The target is an LTXXQ motif family protein from Reinekea marinisedimentorum, and the sequence used here may be just one domain of it.

Target sequence: MKNMKTKLAAAGLALVMSASAVSSFAGTDDASSLDYIYGELGLTAEQQLAANDAISDLKQNQTSWGSLISVKRHSDKASTAQMQTMTRAYLNAQEAGLMDKLDDVMTDGQAEQLVAFVEVNMPAPDYFAYLDADD

The starting binder is a 72-residue minibinder: SSEEEKEERVRKAMERAREILRTREPKDVTEEEFAEILDLMIELFSSDSEEAQELIDELFDFGFEILDAREQ

The site is mostly helical, running from target Ser64 to Lys72 and from Gln82 to Gln94, with Ala78 in a loop between them. It mixes nonpolar and aromatic side chains, such as Trp65, Leu68, Met86 and Tyr90, with polar ones. The binder meets it with its second and third helices.

All structures and binding effects described here are computed, and none has been checked by experiment. Each variant is made from the template, meaning the best design so far, and compared with it.

## Variant 1: positions 42, 45 and 67

Ile42Phe/Phe45Lys/Leu67Phe is predicted to be very harmful. In the template, binder Ile42 rests against target Ser64, Trp65 and Tyr90, binder Phe45 against Ser67, Leu68 and Val71, and binder Leu67 against Thr85 and Met86. The variant cannot be placed reliably on the target. Crowding by the new rings or a charge on a largely nonpolar patch could be responsible, but the mutations cannot be judged separately.

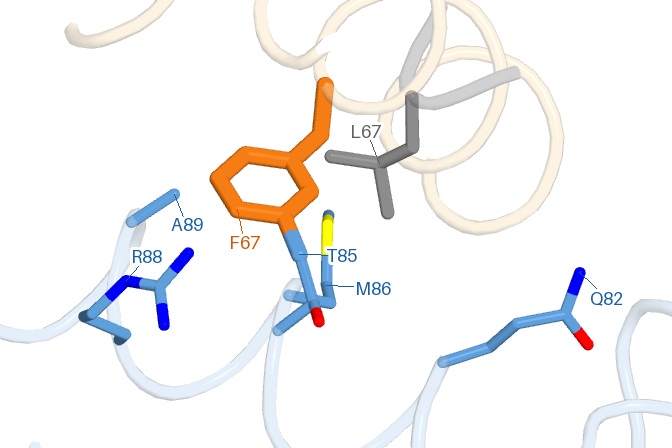
Leu67Phe is shown near target Thr85, Met86 and Ala89, with the old side chain in gray, the new one in orange and the target's residues in blue. These views use one predicted model apiece and draw its polar contacts as dashes; a bond that most other predictions lack is treated as absent in the text.

## Variant 2: position 42

With Ile42Val, the binder is more likely to bind, by the model. Valine keeps the second-helix contacts with target Trp65 and Tyr90 and gives up the one with Ser64. It is still branched and nonpolar but one carbon smaller, which may let it sit more comfortably against the two aromatic rings. This variant becomes the template.

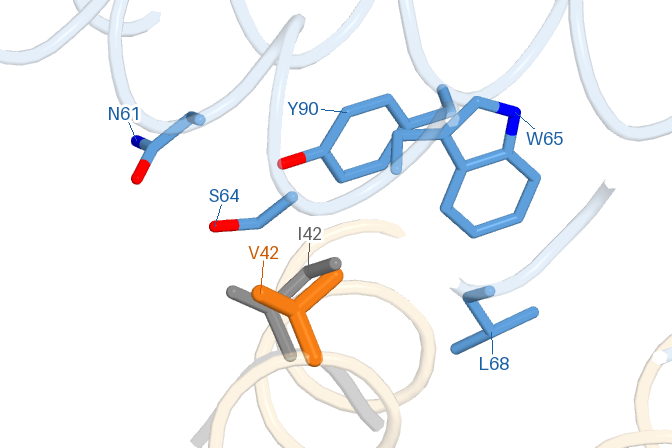
Ile42Val is shown with target Ser64, Trp65 and Tyr90.

## Variant 3: position 57

Asp57Phe makes binding far less likely, by the model. The aspartate, on the binder's third helix, forms a salt bridge with target Lys72, which an uncharged ring cannot do. No trustworthy arrangement of the complex emerges, suggesting that the charge pair helps to position the binder.

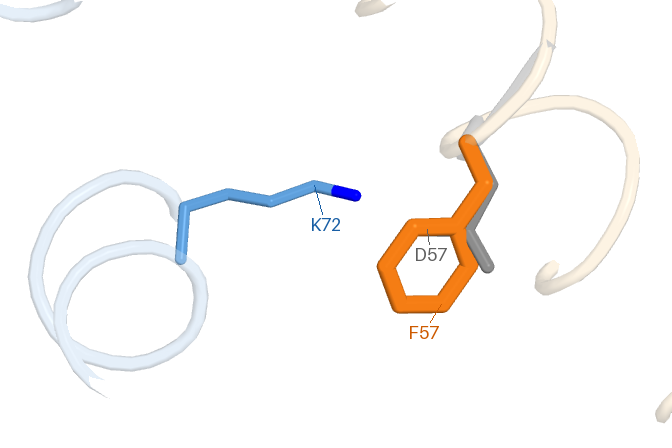
Asp57Phe, laid onto the earlier design's pose, is shown beside target Lys72.

## Variant 4: position 60

Phe60Trp is predicted to be helpful. The third-helix phenylalanine touches target Leu68, Lys72 and Met86. Tryptophan keeps these partners and also reaches Trp65, Ile69, Ala78 and Met83, so its larger ring appears to fill a nonpolar hollow more completely. Nearby, binder Phe64 trades target Ala78 for Thr85, and binder Leu67 loosens from Thr85. The template now carries Val42 and Trp60.

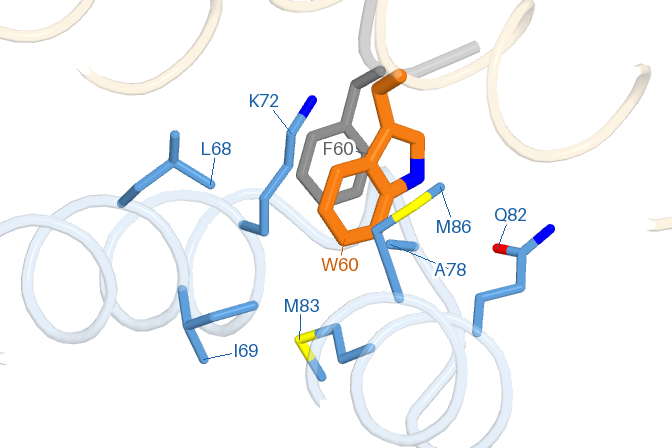
Phe60Trp is shown among target Leu68, Ile69, Lys72, Ala78, Met83 and Met86.

## Variant 5: position 57

Tried on the template containing Trp60, Asp57Phe is predicted to be strongly harmful. The aspartate here pairs with both target Lys72 and Lys77. Phenylalanine merely lies against Lys77, and binder Trp60 loses touch with target Ile69. The added packing at position 60 evidently does not make up for the missing salt bridges.

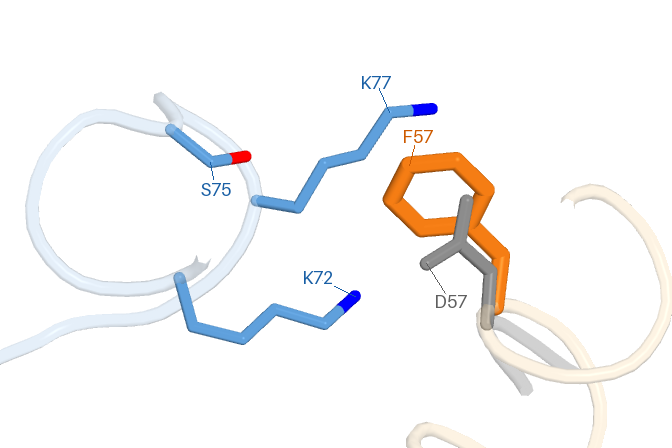
Asp57Phe is shown with target Lys72, Ser75 and Lys77.

## Variant 6: positions 38, 45 and 67

The Leu38Lys/Phe45Trp/Leu67Ala variant is much less likely to bind, by the model. Binder Leu38 normally nestles against target Met86, Ala89 and Tyr90, and Phe45 covers target Ser67, Leu68 and Val71, while binder Leu67 only grazes the target. The model finds no dependable placement for the variant. A charge in the nonpolar seat at position 38 is a plausible cause, though either of the other mutations may contribute.

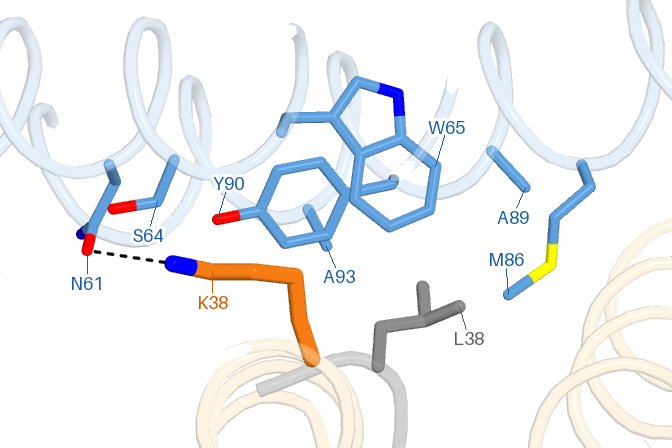
Leu38Lys is shown with target Trp65, Met86, Ala89 and Tyr90.

## Variant 7: position 38

Leu38Ala on its own is predicted to be very harmful. Alanine retains the contact with target Tyr90 but no longer reaches Met86 or Ala89. Binder Phe34 picks up Met86 without rescuing the design. Since alanine is nonpolar and suits a helix, the likely problem is the space left empty in the middle of the interface.

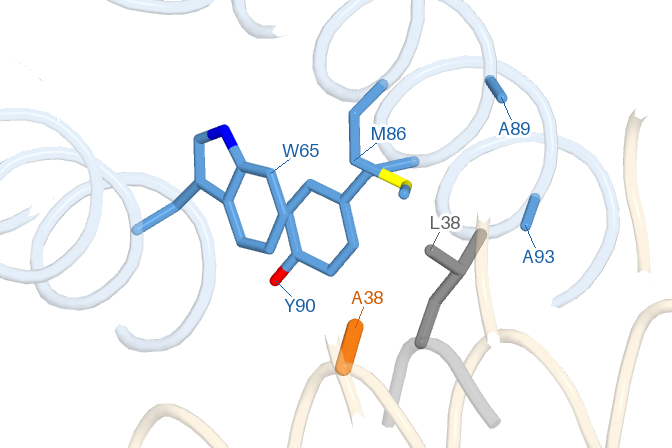
Leu38Ala is shown facing target Met86, Ala89 and Tyr90.

## Variant 8: positions 39, 60 and 64

Together, Asp39Phe/Trp60Ile/Phe64Met leave the binder far less likely to bind, by the model. Binder Phe39 gains packing on target Tyr90, Ala93 and Gln94 at the expense of the aspartate's hydrogen bond to Gln94. Ile60 keeps only Lys72 from the tryptophan's broad footprint, and binder Met64 holds Gln82 and Met86 but not Thr85.

Binder Met41 gains target Leu68 and Met86, while binder Asp57 loses Lys77. The emptied hollow at position 60 is the most visible change, but its share of the damage is not isolated.

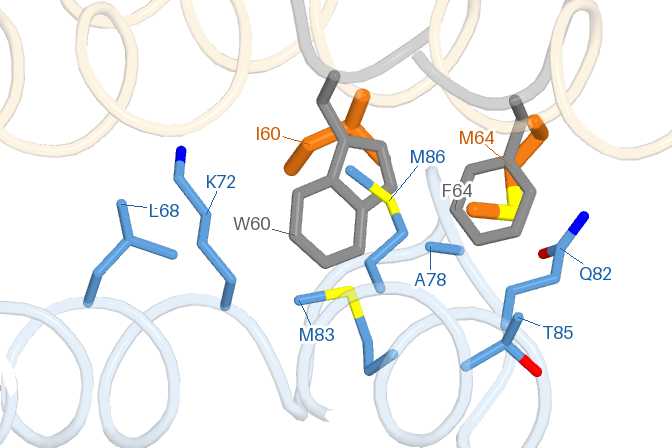
Trp60Ile/Phe64Met is shown with target Leu68, Lys72, Gln82, Thr85 and Met86.

## Variant 9: position 57

The model predicts Asp57Ser to be harmful. Serine only brushes target Lys72, and the salt bridges to Lys72 and Lys77 are gone. The penalty is milder than with phenylalanine, perhaps because a small polar group is better tolerated beside lysines. Both substitutions point to the value of a negative charge here.

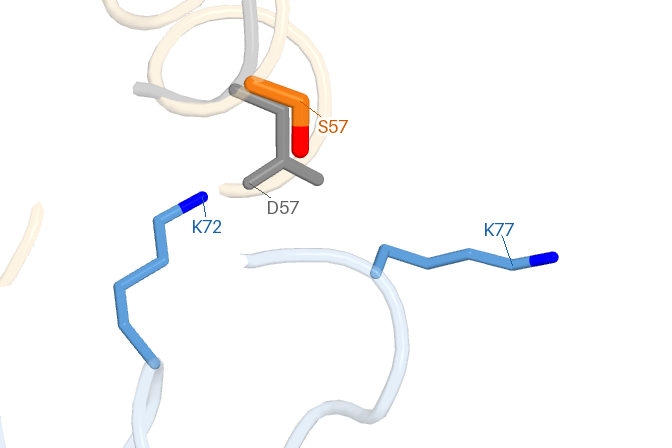
Asp57Ser is shown near target Lys72 and Lys77.

## Variant 10: position 38

Binding becomes much less likely with Leu38Asn, by the model. Asparagine still touches target Ala89 and Tyr90 but loses Met86, and the binder shifts on the target. The hydrogen bond from binder Asp39 to Gln94 breaks, Val42 leaves target Trp65, and Phe45 leaves target Ser67.

New contacts from binder Phe34, Met41 and Val42 to target Met86, Tyr90 and Ala93, respectively, do not compensate. A polar amide seems a poor substitute for leucine despite its similar shape.

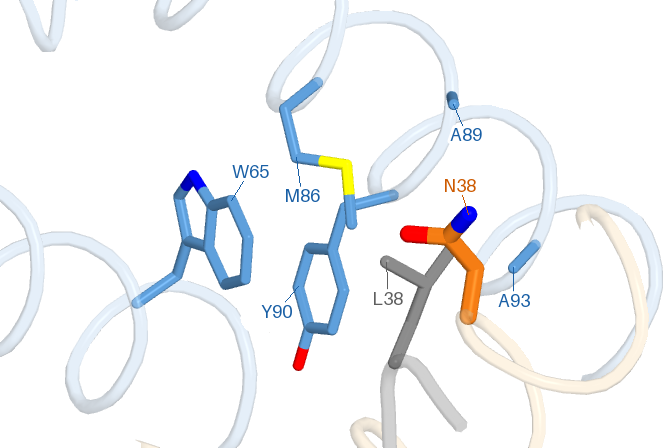
Leu38Asn is shown with target Trp65, Met86, Ala89 and Tyr90.

## Variant 11: position 63

Gly63Lys is predicted to be severely harmful. The glycine, on the third helix, makes only glancing contact with target Met86, yet with lysine the model cannot settle on a convincing complex. The lack of a side chain may be what lets this helix approach the methionine, leaving little room for a long, charged group.

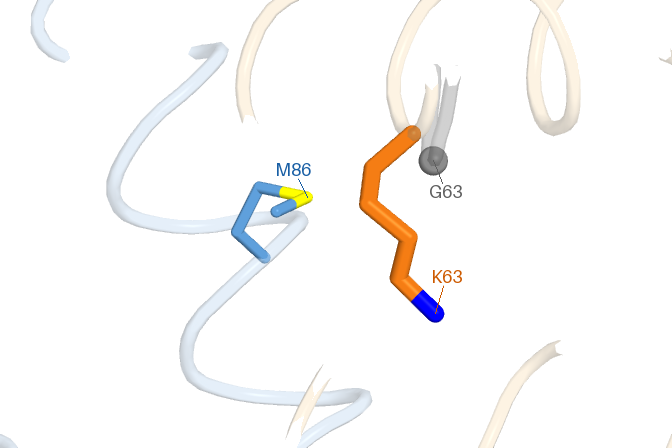
Gly63Lys is shown next to target Met86.

## Variant 12: positions 34, 45 and 56

The combination Phe34Trp/Phe45His/Ile56Met is predicted to be helpful. Binder Trp34 keeps target Ala89 and adds Met86. His45 preserves the phenylalanine's packing on target Ser67, Leu68 and Val71, and its ring nitrogens allow hydrogen bonds to the side chain and backbone of Ser67. Met56 lies against target Lys72, which the isoleucine scarcely reached.

Elsewhere, binder Met41 gains target Met86, Val42 regains target Ser64, and Phe64 moves from Thr85 back to Ala78. Binder Asp57 loses Lys77, and Trp60 loses Ala78. Each new side chain makes a plausible contribution, but the gain can be credited only to the set. All three join Val42 and Trp60 in the template.

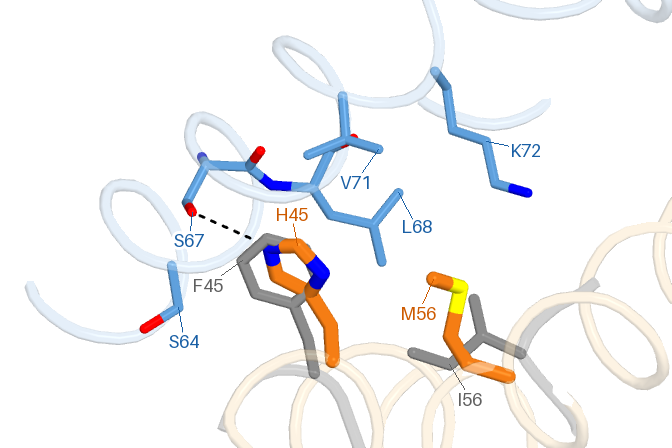
Phe45His/Ile56Met is shown with target Ser67, Leu68, Val71 and Lys72.

## Variant 13: position 38

A binder carrying Leu38Asp is far less likely to bind, by the model. Of the leucine's current partners, target Ala89 and Tyr90, aspartate keeps only Tyr90. Its neighbors on the binder suffer too, as Asp39 loses its hydrogen bond to Gln94, Met41 loses Met86 and Val42 loses Trp65. Taken with alanine and asparagine, this suggests that the position needs both bulk and nonpolar character.

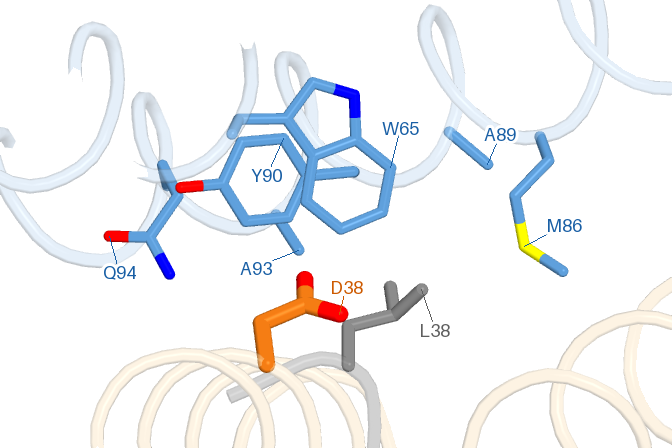
Leu38Asp is shown with target Trp65, Met86, Ala89, Tyr90 and Gln94.

## Variant 14: position 60

Trp60Phe, which restores the original residue, is predicted to be very harmful. Phenylalanine touches target Trp65, Lys72, Ala78, Met83 and Met86, but lacks the tryptophan's contacts with Leu68 and Ile69. Binder Asp39 also loses its hydrogen bond to Gln94, and Val42 parts from target Ser64. As in variant 4, the larger ring appears to span the hollow better.

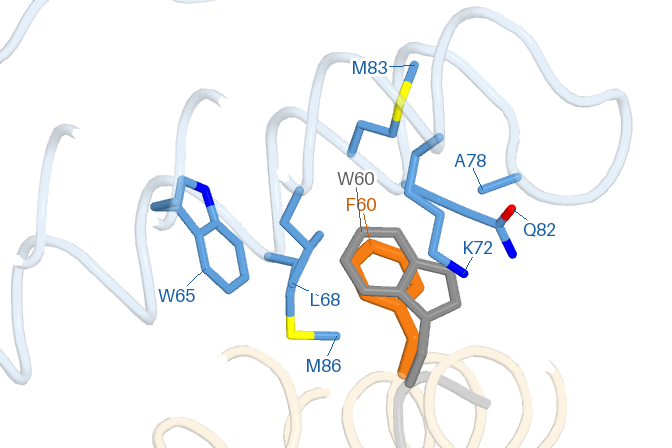
Trp60Phe is shown among target Trp65, Leu68, Lys72, Ala78, Met83 and Met86.

## Variant 15: position 39

Asp39Ile leaves the design much less likely to bind, by the model. Isoleucine cannot accept the aspartate's hydrogen bond from target Gln94 and hardly touches that residue. Further along the second helix, binder His45 loses its hydrogen bond to the side chain of target Ser67. The polar link to Gln94 may therefore help to keep the whole helix aligned.

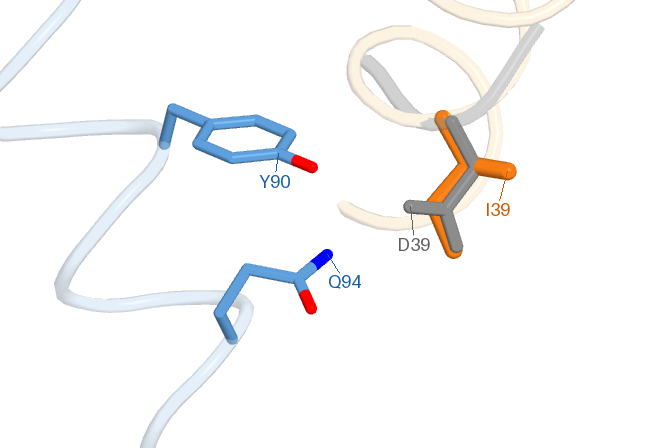
Asp39Ile is shown beside target Tyr90 and Gln94.

## Variant 16: position 35

For Ala35Leu, the predicted effect is harmful. Leucine turns a faint second-helix contact with target Ala93 into real packing, but binder Trp34 and Leu38 both lose Ala89, and His45 loses its bond to the target Ser67 side chain.

On the third helix, binder Asp57, Trp60 and Phe64 regain target Lys77, Ala78 and Thr85, respectively. The contacts are thus mixed and do not clearly explain the result, although the extra bulk may prop the second helix away from the target.

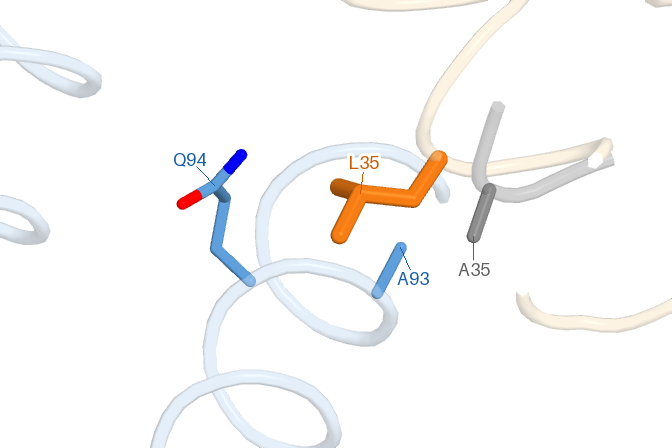
Ala35Leu is shown near target Ala93 and Gln94.

## Variant 17: positions 45, 60 and 63

His45Asn/Trp60Phe/Gly63Leu is predicted to be strongly harmful. Binder Asn45 retains only target Leu68, losing Val71 and the hydrogen bonds to Ser67. Phe60 has a reduced footprint on Lys72, Ala78 and Met86, while Leu63 now presses against Met86. Binder Met41 switches from target Met86 to Leu68, and Met56 leaves Lys72. Trp60Phe alone already carries a large predicted penalty, so this variant says little about the other two mutations.

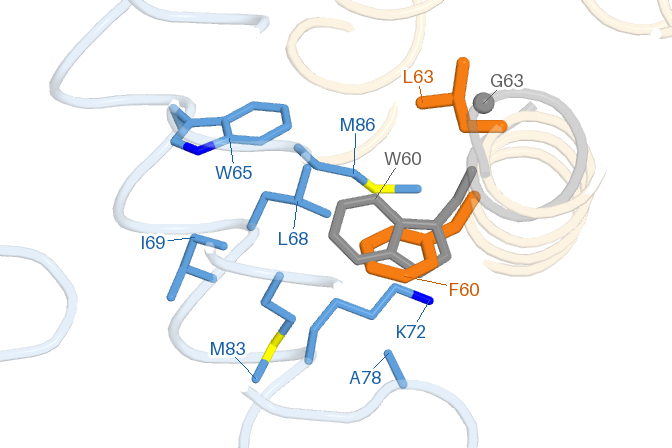
Trp60Phe/Gly63Leu is shown with target Trp65, Leu68, Ile69, Lys72, Ala78 and Met86.

## The resulting design

The best design is variant 12, which differs from the start by Phe34Trp/Ile42Val/Phe45His/Ile56Met/Phe60Trp. It is far more likely to bind than the starting design, by the model, and its interface is predicted with confidence.

Final sequence: SSEEEKEERVRKAMERAREILRTREPKDVTEEEWAEILDLMVELHSSDSEEAQELMDELWDFGFEILDAREQ

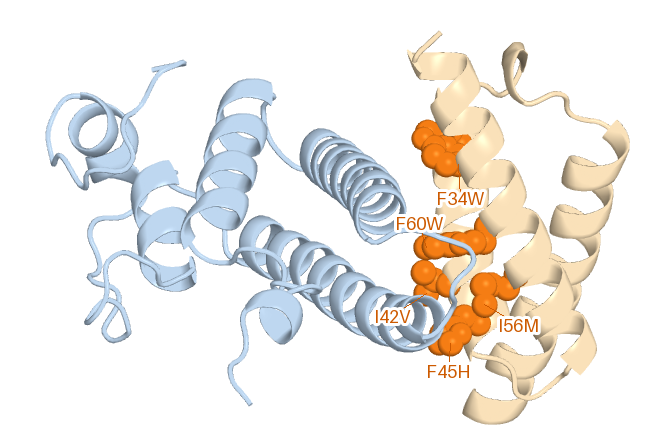
The whole final complex is shown with the target in pale blue, the binder in pale orange and the side chains that differ from the start as orange spheres.

## What the target asks of a binder

The predictions favor a closely fitted nonpolar center. Binder position 60 does best with tryptophan, filling the hollow lined by target Trp65, Leu68, Ile69, Lys72, Met83 and Met86. Position 38 favors leucine against target Ala89 and Tyr90, and position 42 prefers valine to isoleucine beside target Trp65 and Tyr90.

Around that center, the predictions favor aspartate at binder position 57 to pair with target Lys72, and at position 39 to hydrogen-bond with target Gln94. Binder Trp34, His45 and Met56 are supported as a group, with histidine offering both packing and hydrogen bonds at target Ser67. Binder Met41, Phe64 and Leu67 complete the packing around target Met86, though none is tested alone.

The changes to avoid, on these predictions, are a small, polar or charged residue at binder position 38, a smaller side chain at 60, and replacement of either aspartate with an uncharged residue. Binder Ala35 and Gly63 are best left small, since leucine at the first and lysine at the second both lower the predicted chance of binding.